# Side-chain swaps in a minibinder against ribosomal protein L25

The target was 50S ribosomal protein L25 from Buchnera aphidicola.

Target sequence: MIVLNGLKRKKSGTQNSRRLRLTENFPSIIYRKNLSSILISLNQNELLKIYDKIDNFKHKKFQIKLKKKNIFVKILEIQFHSFKHKFLHIDFLFLKKII

Starting minibinder: SELIENIIATTKDQIGIFARYEDRPRGERAMREFNRVVREYEGKSIKEQVKAMMEVIKKYNVTVTKAFLRYLERVIREN

Computed backbone of the complex, before any changes:
């Protein structure tokens, strides 16, 4: 089970995006069936380290830690930079809550 | 509503990525129109707001993820 540290994020526009870039984080979203989506941020270096180490990264399932709750997700789509080793955005699907 | 707020934020992320990495002038125009549409449609039904936001994406040919586009279509269908 691959574990990621996520931060639930507010919709605060430019200031949040600039702070994300300063700490090398990038925006992502978790879609849920019959529930509103969850906006998160992920750490660029943490994910690149895992991405470089693991075969079939896109097809793995992940546990995302969000403060006091953990959720189980899979990747729907990854936006990568065209020529830099850098995530731009990830779309996840919520699978279940983990205690 | 949290649903609309999250769609707005995610659409801005996608337009921002498009403007930064694909077509800055067109992405900047799309962002300005998107912000106008968000203000104009505030308080309207979920369906009306999401349709208006999708029209901005289409009008400016903004590249968004297929997962996000499918999600918007589902929101429209279910509301």
């Amino acid at each position: 089970m691959i574990v990621l540290n996520g931060l639930k994020r507010k919709k605060s526009g430019t200031q949040n995006s600039r702070r994300l870039r300063l700490t090398e984080n990038f925006p992502s979203i978790i879609y849920r069936k019959n529930l509103s989506s969850i906006l998160i941020s992920l750490n660029q270096n943490e994910l690149l380290k895992i991405y470089d180490k693991i075969d079939n990264f896109k097809h793995k399932k992940f546990q995302i830690k969000l403060k006091k709750k953990n959720i189980f997700v899979k990747i729907l789509e990854i936006q990568f930079h065209s020529f830099k080793h850098k995530f731009l955005h990830i779309d996840f699907l919520f699978l279940k809550k983990i205690i | 509503s949290e649903l609309i707020e999250n769609i707005i934020a995610t659409t801005k992320d996608q337009i921002g990525i498009f403007a930064r990495y694909e077509d800055r002038p067109r992405g900047e125009r799309a962002m300005r129109e998107f912000n106008r549409v968000v203000r104009e449609y505030e308080g309207k039904s979920i369906k009306e707001q999401v349709k208006a936001m999708m029209e901005v994406i289409k009008k400016y040919n903004v590249t968004v993820t297929k997962a996000f586009l499918r999600y918007l279509e589902r929101v429209i269908r279910e509301n």

Every structure and binding outcome described here was predicted by computer, not measured.

## Helices 1 and 4 against the target's strands

Once Q14S and Y71D were made, the predicted interaction was severely undermined relative to the starting design, which served as the reference (the best design so far). Binder Q14, in helix 1, had hydrogen-bonded to target Q79, and binder Y71, in helix 4, had rested against target Y31. Both replacements were shorter, but the mutant could not be placed reliably on the target, so there were no new contacts to interpret. Neither swap was kept.

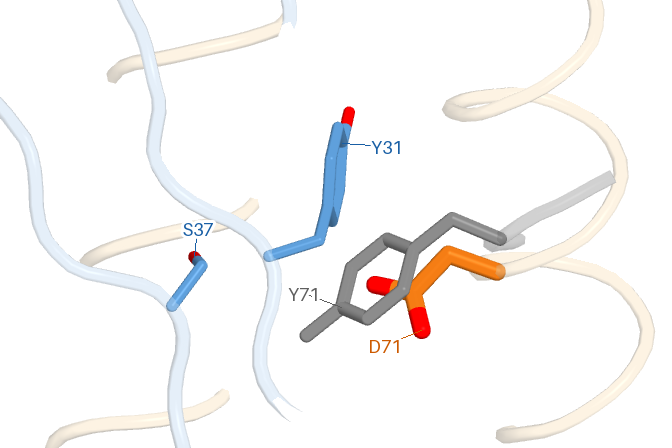
Binder swap Y71D near target Y31 and S37, with the old side chain in gray, the new one in orange and target residues in blue. Throughout, dashed lines are the polar contacts of just the one model drawn; the text follows the consensus of the predictions, so the two can differ.

The thing to know about R20E with A67R is that the pair greatly weakened the modelled interaction. Binder R20 had sat near the like charges of target R21 and K86, and glutamate made a salt bridge to that arginine. Binder R67 kept alanine's contacts with target L76, E77 and D91 and also reached target Y31, which binder F68 no longer touched. Perhaps a bulky arginine cost more than the salt bridge repaid. Both swaps were dropped.

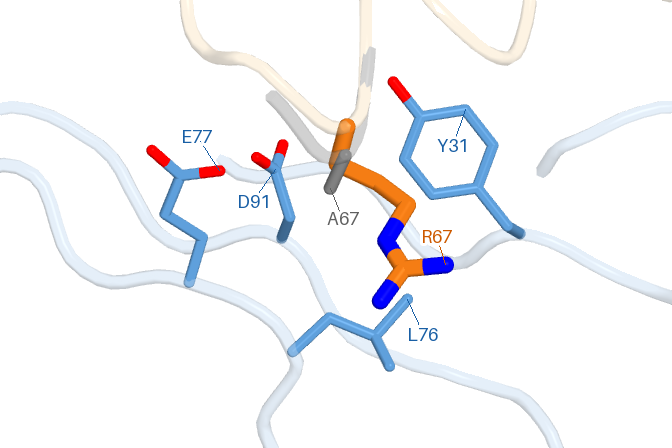
Binder swap A67R beside target Y31, L76, E77 and D91.

T10F and K66N, compared with the reference, produced far looser predicted binding. Binder F10 touched target S28 as well as threonine's old partner, target I29, while binder position 66 kept its backbone hydrogen bond to target E77. Elsewhere, binder E2 let go of target S36, and binder Q14 lost its bond to target Q79. The larger ring may have nudged helix 1, though neither swap was isolated. The reference stood.

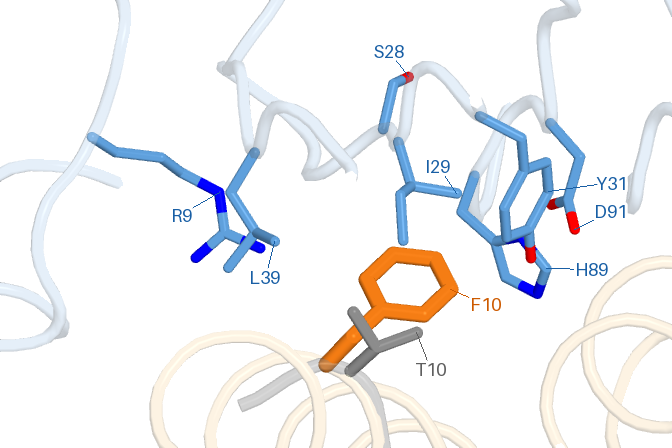
Binder swap T10F among target residues including S28, I29, Y31 and L39.

The computed effect of Q14Y on target engagement was an improvement over the reference. Binder Y14 traded glutamine's hydrogen bond to target Q79 for bonds to target H89 and D91, and also lay against that histidine. Binder T65 stopped touching target Q79. This swap came alone, so the credit was its own; plausibly, a flat ring gave the histidine a packing surface that glutamine could not. Q14Y was carried forward into the new reference.

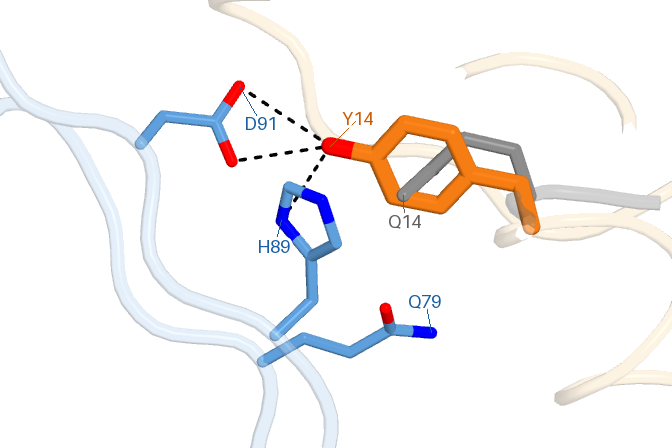
Binder swap Q14Y with target Q79, H89 and D91.

For I17A with A67R, the predicted call was much worse. Binder I17 had packed against target L88 and H89, and binder A67 against target L76 and D91. No dependable bound arrangement emerged. Trimming isoleucine probably removed useful hydrophobic surface, while arginine at 67 had now appeared in two poor mutants. Either could have been responsible, and both were discarded.

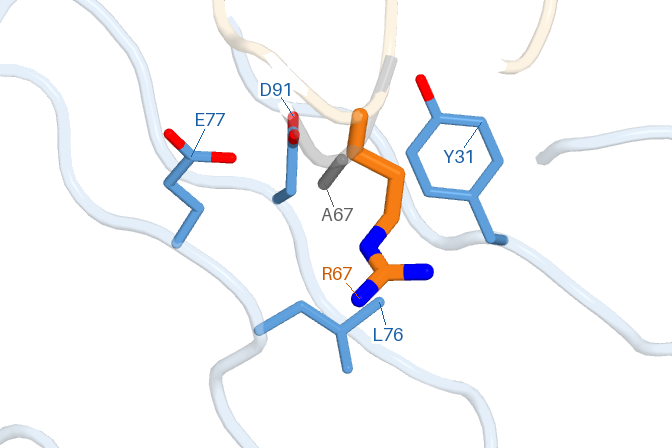
Binder swap A67R shown with target Y31, L76, E77 and D91.

## The target's arginines and the binder's outer surface

With D13M and R20W in place, the modelled interaction was badly undermined. Binder D13 had formed a salt bridge with target R9 and touched target P27. Methionine kept the proline contact and reached target H89, but gave up the charge pair, and binder I17 lost touch with that histidine. Binder R20 had no stable partner in this reference, whereas tryptophan leaned on target R21. The lost salt bridge was a reasonable suspect, although unproven. Neither swap survived.

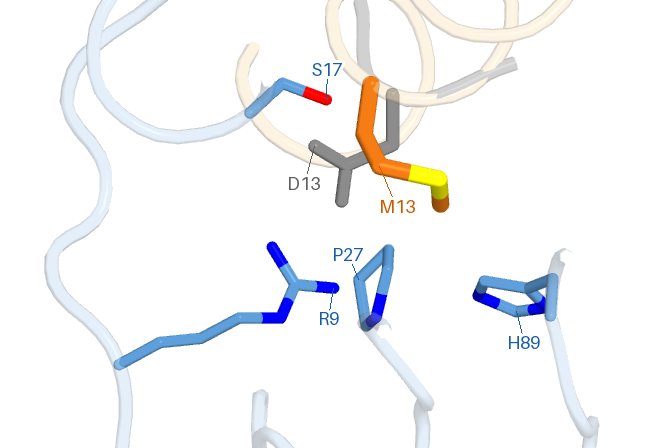
Binder swap D13M near target R9, S17, P27 and H89.

The main point about K47R is that it left the predicted interaction essentially alone. Binder position 47 lay in helix 3, where neither lysine nor arginine made lasting contact with the target. Exchanging one positive side chain for another away from the interface would be expected to matter little. The reference kept K47.

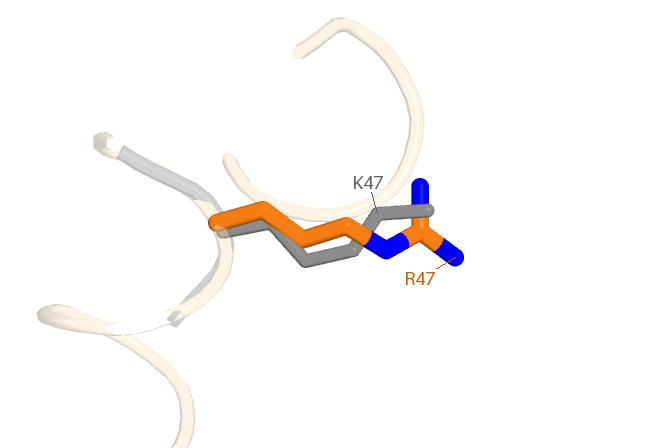
Binder swap K47R, with no target residue near enough to draw.

## Around target S37, Y31 and D91

N6I and K66E, set against the reference, produced tighter predicted binding. Binder N6, in helix 1, had hydrogen-bonded to target S37 and touched target L39; isoleucine gave up the hydrogen bonding and packed against both. Binder position 66 still held target E77 through its backbone, and binder F68 lost contact with target Y31.

A hydrophobic side chain beside leucine seemed the likelier source of the gain, since exposed hydrogen bonds compete with water and often contribute little. This mutant alone could not separate the swaps, and both joined Q14Y in the reference.

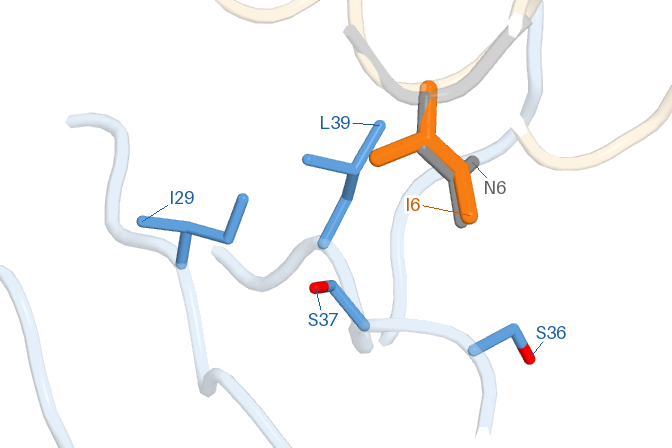
Binder swap N6I beside target I29, S36, S37 and L39.

Under R20Q and Y71H, computed target engagement was comparable to the reference. Binder Q20 still lay against target R21, now without the like charge, and binder H71 took over tyrosine's contact with target Y31. Apparently a smaller ring could serve there, and removing the repulsion brought no visible reward in this pairing. Neither swap was adopted.

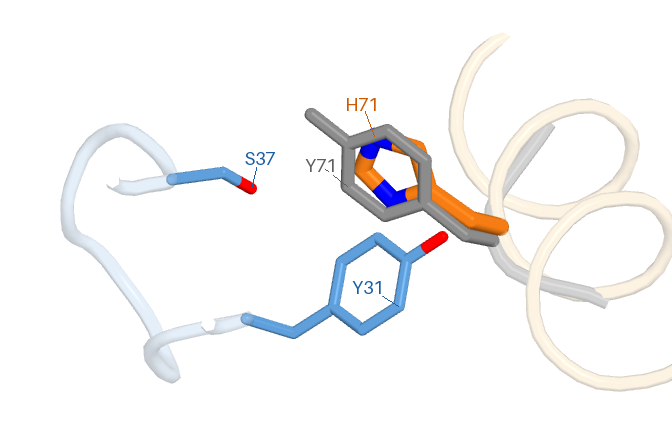
Binder swap Y71H next to target Y31 and S37.

On Y14M plus T65A, the computed verdict was far worse. Binder Y14 had hydrogen-bonded to target H89 and D91, while binder T65, in the loop before helix 4, had bonded to the same aspartate and touched target E77. The mutant had no trustworthy docked structure. Removing the ring and both hydroxyls at once probably stripped too much from this patch, but the blame could not be divided. The reference was unchanged.

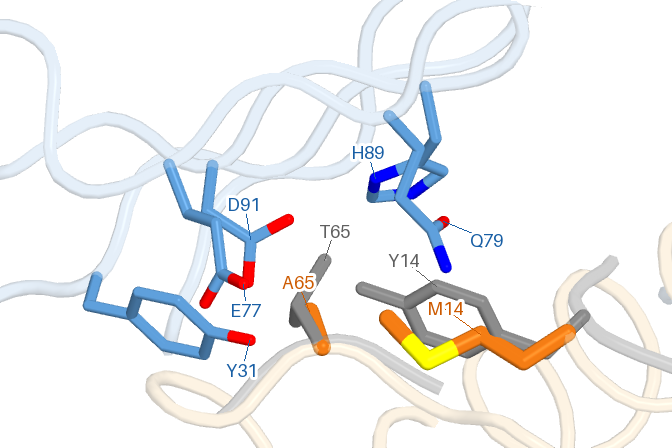
Binder swaps Y14M and T65A with target Y31, E77, Q79, H89 and D91.

## The middle of helix 1, and helix 3

Once A9V was made, the predicted interaction was sharply undermined. Binder A9 had rested against K11 in a target loop. Valine adds branched bulk and is less comfortable in a helix than alanine, but with no reliable placement of the mutant, the contacts could not explain the result. In this sequence background, the swap was rejected.

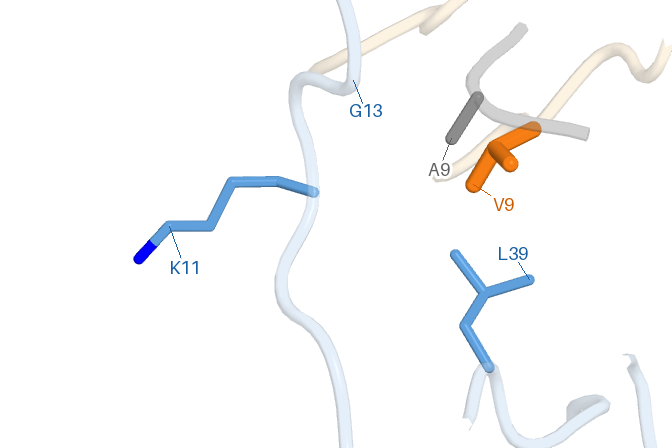
Binder swap A9V, overlaid on the earlier design's pose, near target K11, G13 and L39.

The thing to note about K47R, tried again on the updated reference, is that it made no real difference to the modelled interaction. As before, neither side chain at this binder position engaged the target consistently, and lysine stayed.

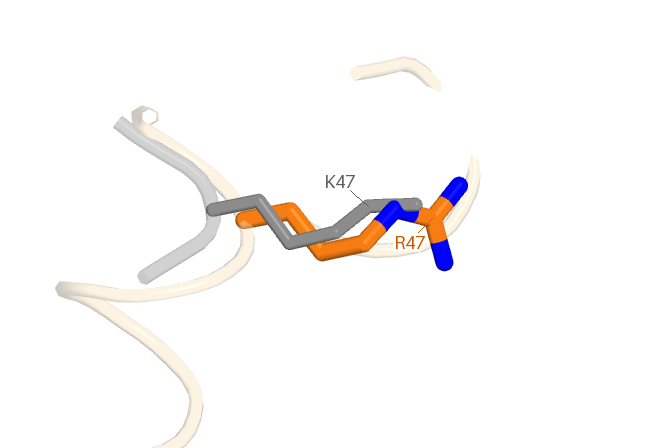
Binder swap K47R, without any target residue close enough to appear.

I17K in the binder, compared with the reference, gave much looser predicted binding. Isoleucine had sat against target L88 and H89, and the lysine mutant found no convincing position on the target. Putting a charge against leucine likely carried a cost for shedding water. Together with the earlier mutant containing I17A, this suggested a need for a sizeable nonpolar side chain, and I17 was retained.

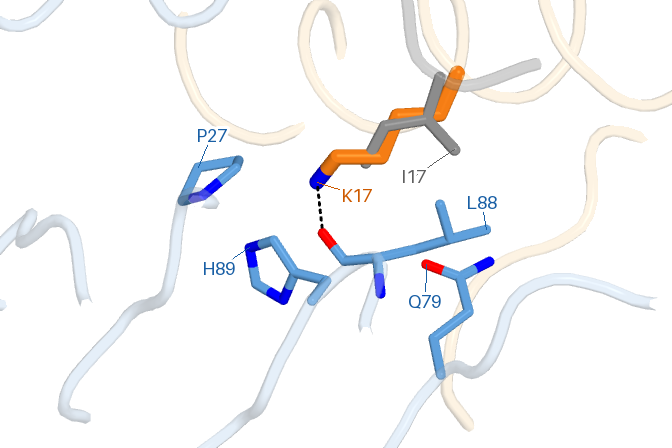
Binder swap I17K among target P27, Q79, L88 and H89.

## The edge near target S36 and Y31

With I6N and Y71H together, computed engagement was greatly reduced relative to the reference. Binder N6 regained a hydrogen bond to the backbone of target S37 and still touched target L39, but lost isoleucine's packing against the serine. Binder H71 stayed against target Y31. Since histidine had been tolerated alongside R20Q, suspicion fell on position 6. Neither swap was kept.

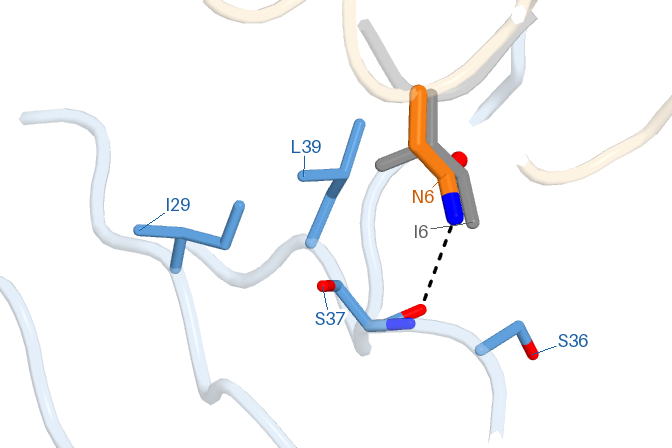
Binder swap I6N beside target I29, S36, S37 and L39.

For E2I with T63W, the predicted call was worse. Binder E2, at the start of helix 1, had touched target S36, whereas isoleucine found no lasting partner. Binder loop position 63 only grazed target Q79, whether threonine or tryptophan, and binder Y14 lost its hydrogen bond to target H89. The pair seemed to add hydrophobic surface without burying it against the target, and it was set aside.

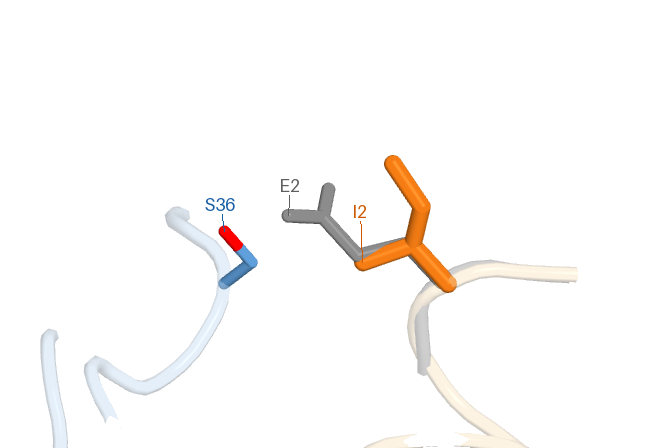
Binder swap E2I near target S36.

When Y71H was made alone, the predicted interaction was preserved at about the reference level. Either ring packed against target Y31, and the reference kept tyrosine. This also clarified the I6N and Y71H mutant: with histidine harmless by itself, losing binder I6 was the likely cause of that large drop.

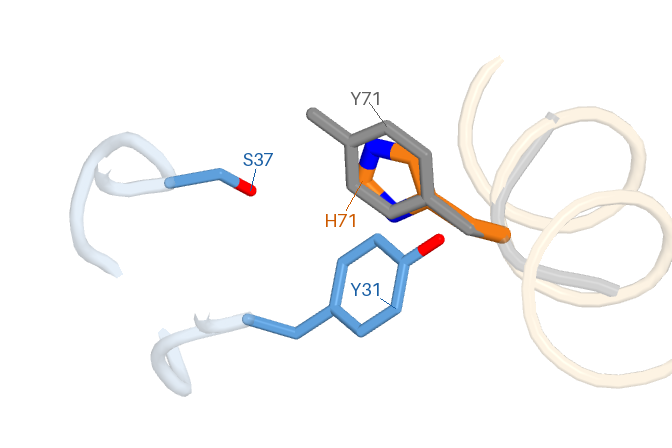
Binder swap Y71H shown with target Y31 and S37.

## Helix 1 between target K11 and H89

The thing to know about A9V with Y14F is that the pair strengthened the predicted interaction. Binder V9 kept the contact with target K11 and also reached target L39. Binder F14, lacking a hydroxyl, gave up the hydrogen bonds to target H89 and D91 but packed against target Q79 and H89. Elsewhere, binder Y21 gained target R21, binder T10 left target I29, and binder I17 left target H89.

A9V alone had fared very badly on this same reference, so its effect depended on position 14. Perhaps releasing tyrosine's hydrogen bonds let helix 1 settle in a way that accommodated valine. Y14F was never tried alone, so whether valine helped or was merely tolerated remained open. Both swaps were kept.

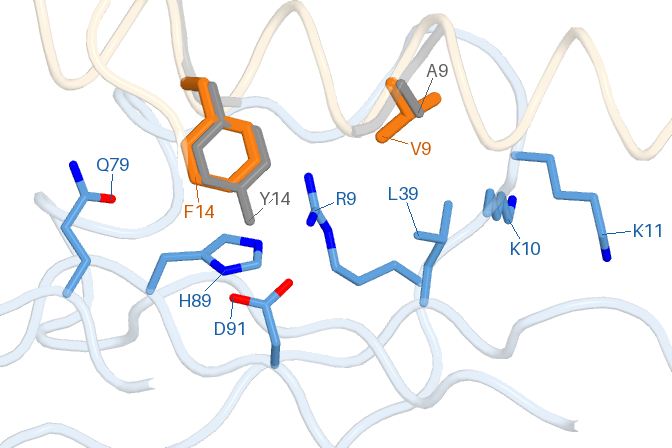
Binder swaps Y14F and A9V with target residues including K11, L39, Q79, H89 and D91.

## The whole interface

The best design overall carried N6I, A9V, Q14F and K66E relative to the start. Its predicted binding was far better than the starting design's, and its interface was modelled with confidence.

Final sequence: SELIEIIIVTTKDFIGIFARYEDRPRGERAMREFNRVVREYEGKSIKEQVKAMMEVIKKYNVTVTEAFLRYLERVIREN

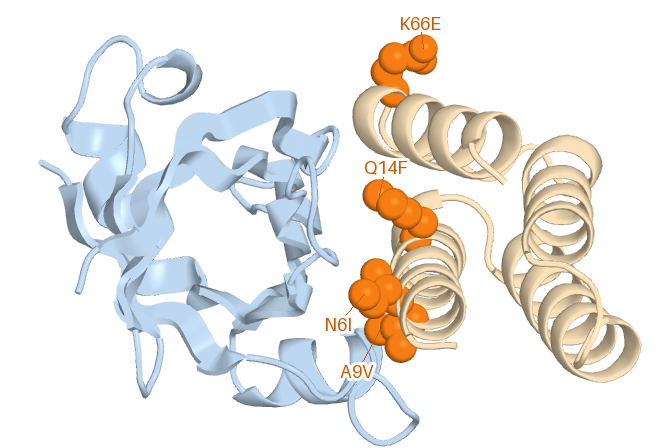
The final complex, with the target in pale blue, the binder in pale orange and side chains that differ from the start as orange spheres.

The predictions favored a largely nonpolar face on binder helix 1: isoleucine at 6 against target S37 and L39, an aromatic ring at 14 against target H89, and isoleucine at 17 against target L88. Valine at binder position 9 was accepted with F14 but not with Y14. The favored design also kept acidic residues at 2 and 13, paired with target K11 and R9 respectively, although neither was tested alone.

Around helix 4, the favored binder kept T65 hydrogen-bonded to target D91, a small A67 against target L76, and backbone bonds from positions 66 and 67 to target E77. Either tyrosine or histidine at binder position 71 suited target Y31.

The predictions argued against lysine at binder position 17 and a return to asparagine at 6. Less certainly, because they came only in pairs, they disfavored arginine at 67, phenylalanine at 10, methionine at 13, and serine or methionine at 14. Overall, they favored well-fitted packing along helix 1 over extra hydrogen bonds, with positions on that helix judged in combination.